Q: The target is an S-adenosyl-L-methionine methyltransferase from Pseudomonadota: MSRLDSFIRRVTAQRDCLNAAAVLVRDLPGPVLEFGLGNGRTYDHLRSLLPDRQIFVFERQVAAHPDCIPPDECLLLGDLHETLDGAGAVIGAPAVLAHVDIGSGDPAANAELAAFLAPRLHKLMSTGGIVVSDQDLGIAEWEPVALPSGVRQGRYFMRRV

The starting design is a 71-residue minibinder: NERRRIALELADELYWEMKGYFKDDPEKFRRFNARLKRVVRLLEEAESEKELQEAIDMFFDLRDEVQRAAR

Folding the sequences together gives this model.
Amino acid sequence: MSRLDSFIRRVTAQRDCLNAAAVLVRDLPGPVLEFGLGNGRTYDHLRSLLPDRQIFVFERQVAAHPDCIPPDECLLLGDLHETLDGAGAVIGAPAVLAHVDIGSGDPAANAELAAFLAPRLHKLMSTGGIVVSDQDLGIAEWEPVALPSGVRQGRYFMRRV
Amino acid sequence: NERRRIALELADELYWEMKGYFKDDPEKFRRFNARLKRVVRLLEEAESEKELQEAIDMFFDLRDEVQRAAR
Repeated sequence: MSRLDSFIRRVTAQRDCLNAAAVLVRDLPGPVLEFGLGNGRTYDHLRSLLPDRQIFVFERQVAAHPDCIPPDECLLLGDLHETLDGAGAVIGAPAVLAHVDIGSGDPAANAELAAFLAPRLHKLMSTGGIVVSDQDLGIAEWEPVALPSGVRQGRYFMRRV
Repeated sequence: NERRRIALELADELYWEMKGYFKDDPEKFRRFNARLKRVVRLLEEAESEKELQEAIDMFFDLRDEVQRAAR
């Protein structure tokens, strides 16, 4: 499988999981959380799926196309170790959907950040909310949600809070 | 060609990523951007699947280098 094919498979999995999550939360109240802006691709997709929801984005460094940058009041800019502790006040309500896209090429760093994020994300989420993640966040209270057809187990994770 | 189109869109995304990552290091941005421009030209000019695949591989090599430099 070429690197382009692998990339397409990954972004297809992201899209399909976000589509499924949006259906699951359509009738539930609450904002959306995006952990990792990157080039803005999934943020832009989330806006199209849930146009009436506020989407709060956590990112260290903005590197997205200008059209895919959230408004300042919805951007929690900085290191997650610093921005998460004040996040509840900024968000203002329990979140219904969270997308976690924090993976890097460093598995040990990914695991450390996931372990730091997971319990803090749990406190920000509404009961019954959906988490879509590139990391296994390891929260025992969260129930597995069936992945869309064609999304490989262990590559992406869907959970109900 | 769908593969060419996708790779060119990814190259456009990488341009904006580099502008963000290296906003305080314009010399590094300039050097990476010169390489990106060469990759874009190769993607546009490729006439065979082999040439196209080589340009795509060069794109992903460049993307990996940019991401490492941004850490």

Where do they meet?

A: Binder L10, I56 and F60 cover a hydrophobic patch formed by target L4 and F7, while binder D61 and D64 pair with target R3. Along binder helix 1, E13, W16, E17 and Y21 reach target N39, R41 and the loop from Q61 to P66. All structures and binding effects here are computed predictions, not experimental measurements.

Q: With that design as the baseline, what do R3W, L10I, Y21N and D61W do?

A: They give a large predicted loss, with no reliable placement on the target. D61W removes a charge that pairs with target R3, and the others alter contacts with target L4, F7, Q61 and A63. No single edit can be blamed.

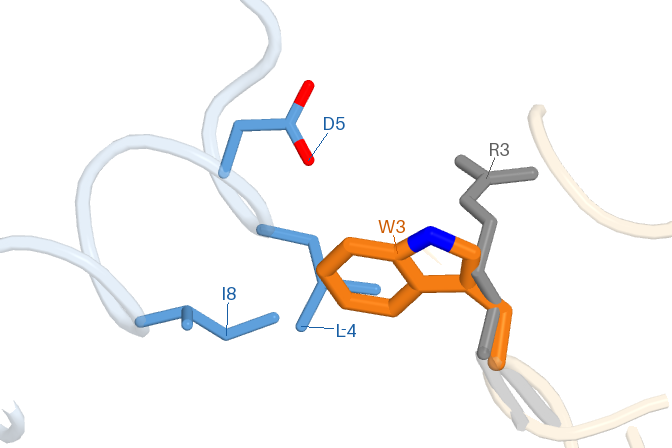
R3W overlaid on the baseline pose, with the old side chain gray, the new one orange, and target L4, D5 and I8 blue. Only one of the repeated predictions is pictured each time, with dashes for its possible hydrogen bonds; the text follows the consensus of the predictions, so the two can differ.

Q: What about R3M, Q53T, R63Y and R71S?

A: This variant underperforms in silico. Methionine still rests against target L4, but the light contacts of binder Q53 with target S2 and binder R63 with target F7 disappear. Those losses, or the removal of three positive charges, may contribute.

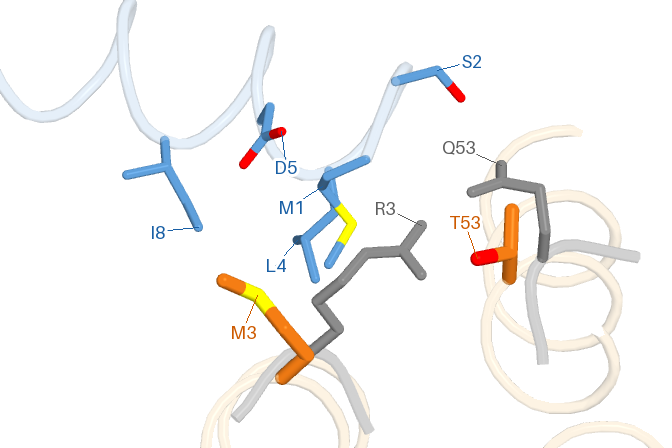
R3M and Q53T beside target S2, L4 and D5.

Q: And L10K, G20N, Y21I and F60S?

A: The design is far less likely to bind, by the model, and its position becomes uncertain. Binder L10 and F60 both cover target F7 in the baseline. Charged lysine and small, polar serine are probably poor partners for that ring.

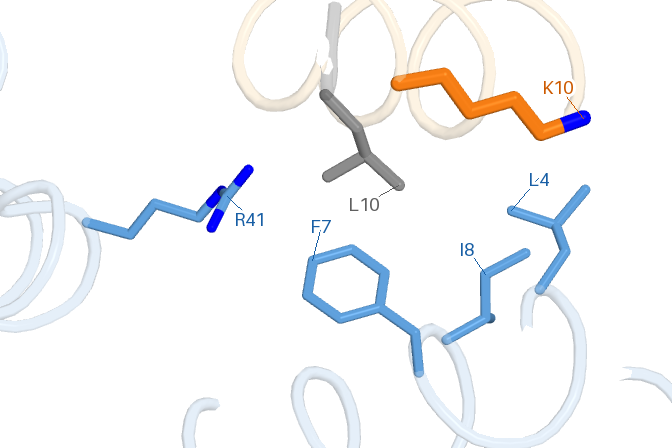
L10K near target L4, F7, I8 and R41.

Q: How does a step with I6W, L10V, G20P and D57E fare?

A: The predicted effect is strongly negative, leaving no dependable bound structure. Tryptophan may crowd target L4 and I8, which binder I6 only grazes. Valine has less reach toward target F7, and proline could distort helix 1 where binder G20 hydrogen-bonds to target Q61.

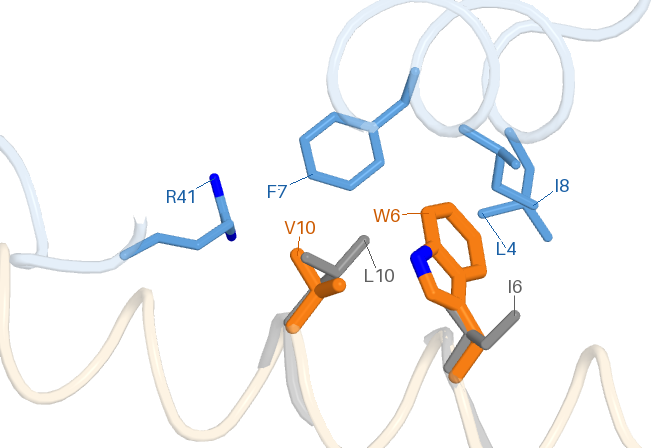
I6W and L10V overlaid on the baseline pose, near target L4, F7 and I8.

Q: What follows from E13Q, D61S, D64L and R71L?

A: A large predicted loss, with no settled binding mode. The step neutralizes binder E13, which pairs with target R41, and both acids paired with target R3. Those arginines plausibly need negative partners.

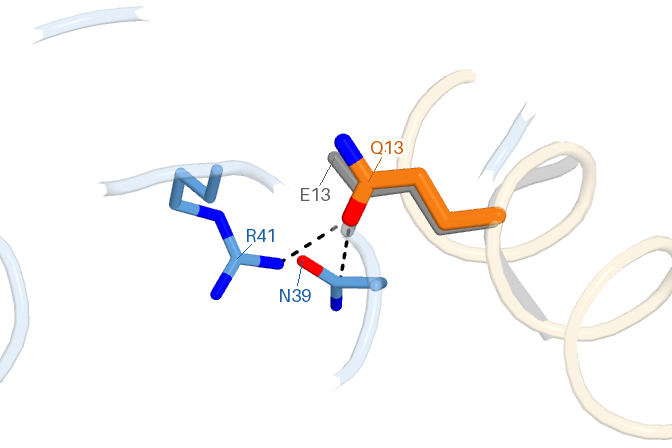
E13Q beside target N39 and R41.

Q: Suppose the edits are Y15K, E17Q, E44R and E49P?

A: Predicted binding is about the same, so the starting design remains the baseline. Binder Q17 lies against target N39 and A63 without the hydrogen bonds of E17, while binder R3 gains a hydrogen bond to target S2 and a salt bridge to target D5. The other edits sit outside the interface.

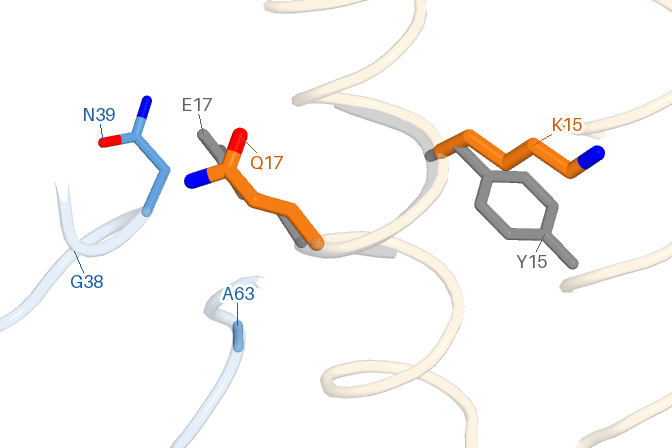
E17Q and Y15K with target G38, N39 and A63.

Q: What happens with Y21V, D57W, D61Y and A70H?

A: The variant is predicted to bind much worse. Valine only skims target Q61 and A63, and neither new aromatic in helix 3 keeps its aspartate's contact with target R3. Binder E17 and G20 also lose hydrogen bonds to target N39 and Q61, so both helices appear to loosen their hold.

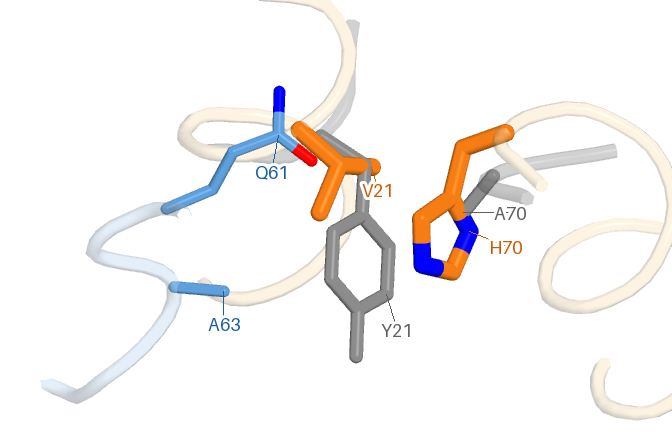
Y21V and A70H near target Q61 and A63.

Q: And I6Y, E13D, D61S and D64P?

A: They underperform badly in silico, and the model cannot place the binder reliably. Both acids bridging to target R3 are gone, and proline may kink helix 3. Any effect of the shorter acid facing target R41, or the added bulk near target L4, is obscured.

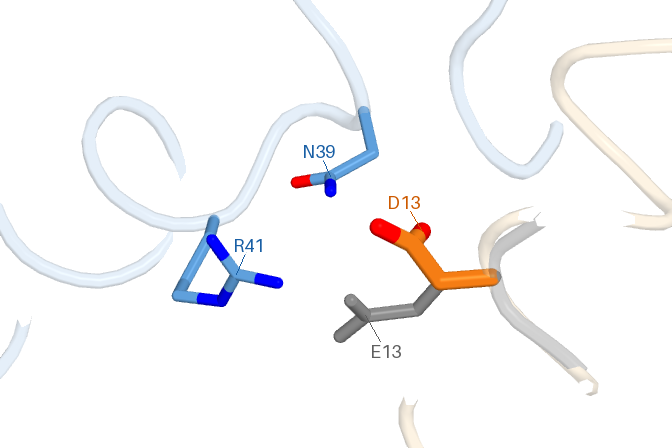
E13D overlaid on the baseline pose, beside target N39 and R41.

Q: What do I6V, Q53H, D57V and F60K bring?

A: A large predicted loss, with the new contacts unresolved. Binder F60 normally nestles among target R3, L4 and F7. Lysine would put a positive charge beside an arginine and two hydrophobic side chains, a likely mismatch, while D57V removes a nearby acid.

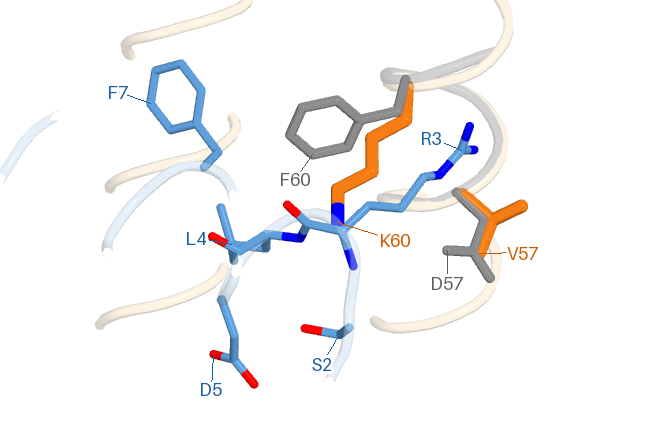
F60K and D57V overlaid on the baseline pose, near target R3, L4 and F7.

Q: How about L10V, E13M, W16L and D61E?

A: Binding is much less likely, by the model, and no clear arrangement emerges. D61E keeps its charge, but methionine cannot reproduce the polar bonds to target N39 and R41. The smaller valine and leucine probably also cover less of target F7, H65 and P66.

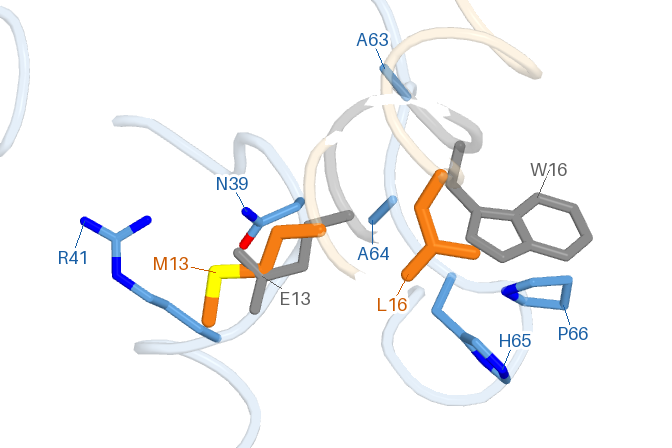
W16L and E13M with target N39, R41, H65 and P66.

Q: What happens with D12E, E17Q, R31K and Q53E?

A: This is a predicted gain, and all four edits enter the baseline. The longer binder E12 brushes target H65, E53 gives up a faint contact with target S2, and binder K31 stays off the interface. Binder Q17 rests on target N39 and A63, and binder R3 again bonds to target S2 and D5. Those last changes also accompany E17Q in the earlier neutral step, so they do not fully explain the gain.

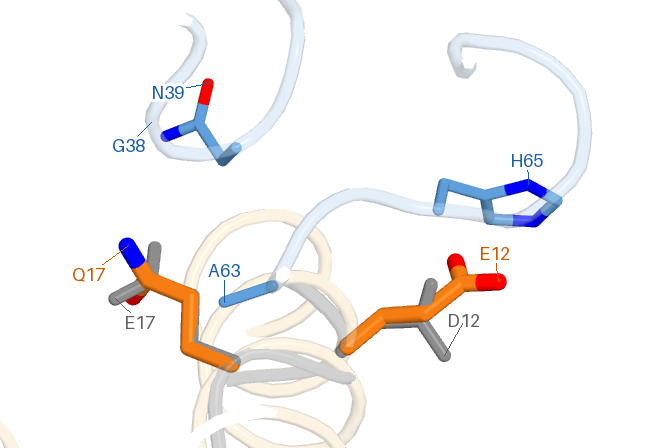
E17Q and D12E near target N39, A63 and H65.

Q: From there, what about E12Y, N33D, E49P and D57N?

A: The predicted effect is neutral, and none is kept. Tyrosine makes fuller contact with target H65, but asparagine loses the aspartate's hydrogen bond to target R3 and the salt bridge it forms in this baseline. The two changes may offset each other.

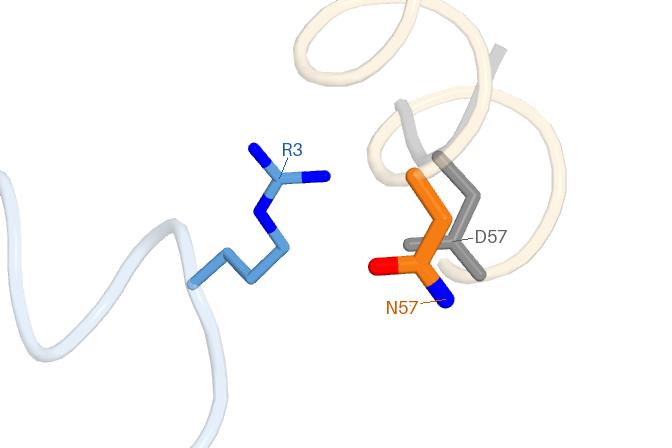
D57N beside target R3.

Q: And A34G, R38E, L43I and R71Q?

A: The prediction hardly moves, so the baseline stands. Three edits lie in helix 2, without lasting target contacts, and R71Q removes only a glancing touch on target G105.

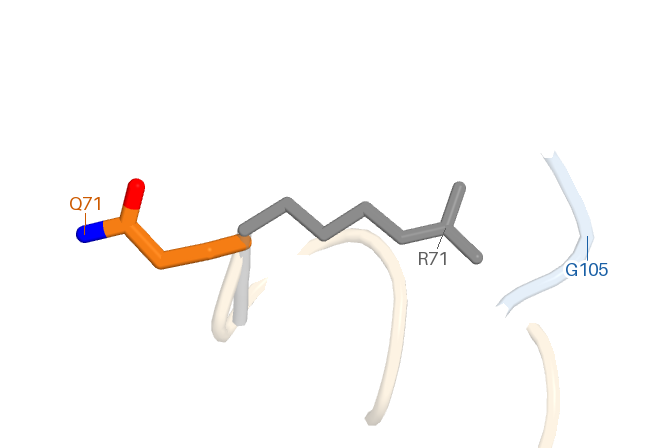
R71Q near target G105.

Q: How do L10Y, E12D, I56K and D57Q fare?

A: They are predicted to bind far worse, with no trustworthy docking. Lysine puts a charge where binder I56 meets target L4, and tyrosine may be too bulky or polar against target F7. Leucine's shape may suit that spot, though it is never edited alone.

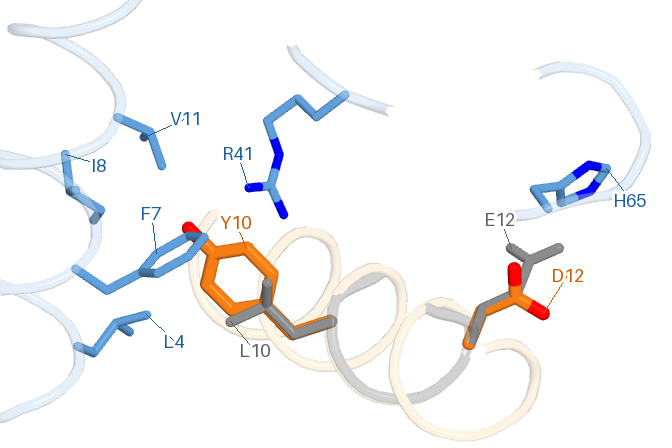
L10Y and E12D overlaid on the baseline pose, near target L4, F7 and H65.

Q: What about R3W, L10I, Q17T and Y21M?

A: The predicted loss is large, and the binding geometry is uncertain. Tryptophan cannot replace the salt bridge from binder R3 to target D5. The other edits reshape side chains lying against target F7, N39 and A63, possibly spoiling the fit along helix 1.

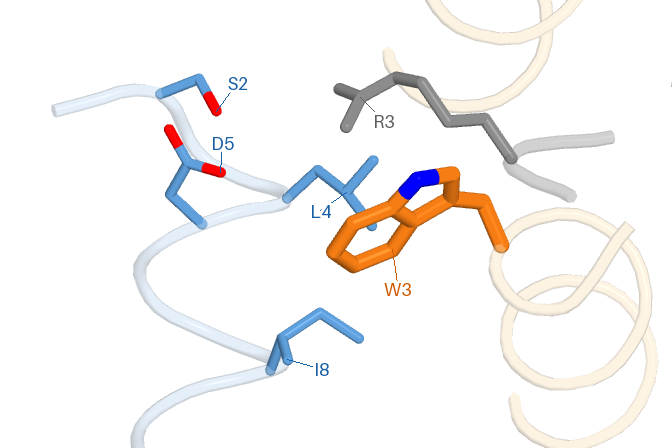
R3W beside target S2, L4 and D5.

Q: What comes of E12D, D24N, R30D and K50E?

A: They perform about the same in silico and are not adopted. Aspartate grazes target H65 as glutamate does, and the other positions have no stable target contact before or after.

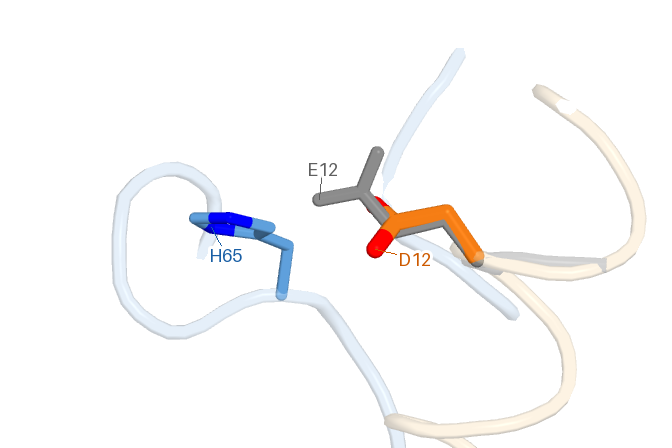
E12D beside target H65.

Q: And M18I, D57N, F59W and A70S?

A: This variant outperforms the baseline in silico and replaces it. Binder S70 lightly touches target Q61, and binder Y21 now packs against that residue too. D57N gives up its bonds to target R3, as in its earlier neutral step. Binder I18 and W59 make no lasting target contact and might adjust how the helices sit together, but no edit is isolated.

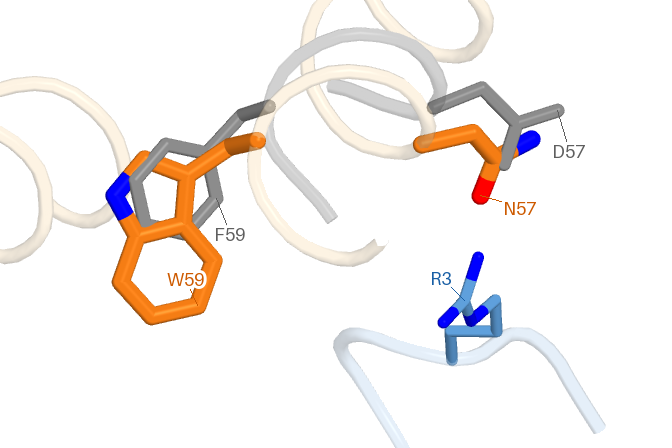
D57N and F59W with target R3.

Q: What do R3T, E13D, W16D and R71T do?

A: The predicted effect is strongly negative, so they are dropped. Binder T3 loses the bonds to target S2 and D5 and scarcely reaches target L4. Binder D13 still pairs with target R41 but misses target N39, while binder D16 keeps target H65 but loses target P66. Shorter side chains seem to do only part of each job.

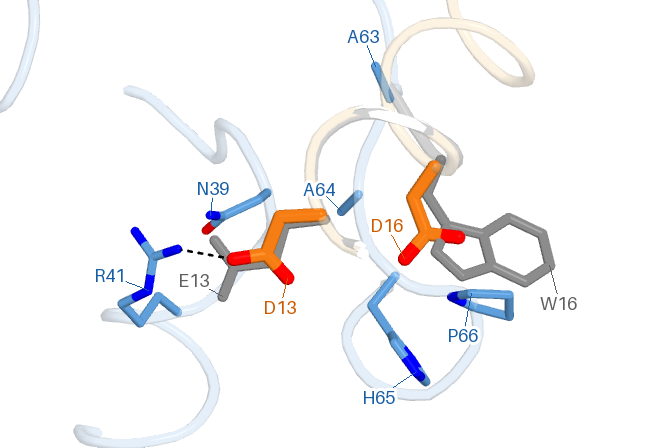
W16D and E13D near target N39, R41, H65 and P66.

Q: Which design is best overall?

A: The one carrying D12E, E17Q, M18I, R31K, Q53E, D57N, F59W and A70S. It has a confidently modelled interface and is predicted to bind far better than the start: NERRRIALELAEELYWQIKGYFKDDPEKFRKFNARLKRVVRLLEEAESEKELEEAINMWFDLRDEVQRASR

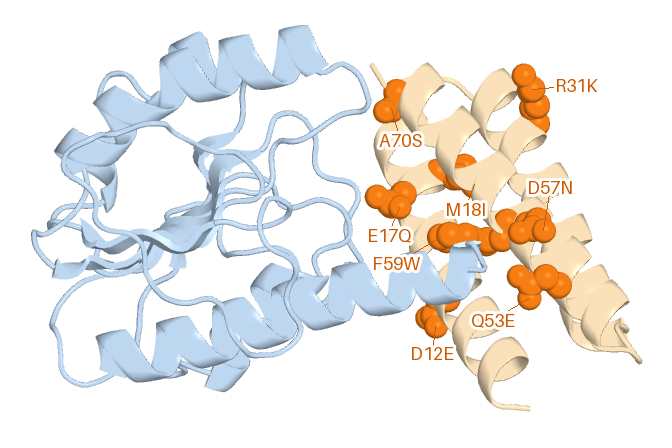
The final complex, with the target pale blue, the binder pale orange and the changed side chains as orange spheres.

Q: What does this target want from a binder?

A: The predictions favor hydrophobic cover for target L4 and F7, supplied by binder L10, I56 and F60. Around it they favor complementary charges: binder D61 and D64 for target R3, binder R3 for target D5, and binder E13, long enough to reach both target R41 and N39. Along the target's Q61 to P66 loop, they favor the binder's broad aromatics W16 and Y21, with Q17 fitting between them.

Because the edits come in groups, these preferences are inferences. Helix 2 and binder position 12 appear tolerant, and position 57 accepts asparagine. The predictions argue against charges in the hydrophobic patch, stripping the acids at binder positions 13, 61 and 64, shrinking the main contact residues, and prolines within the contacting stretches of helix.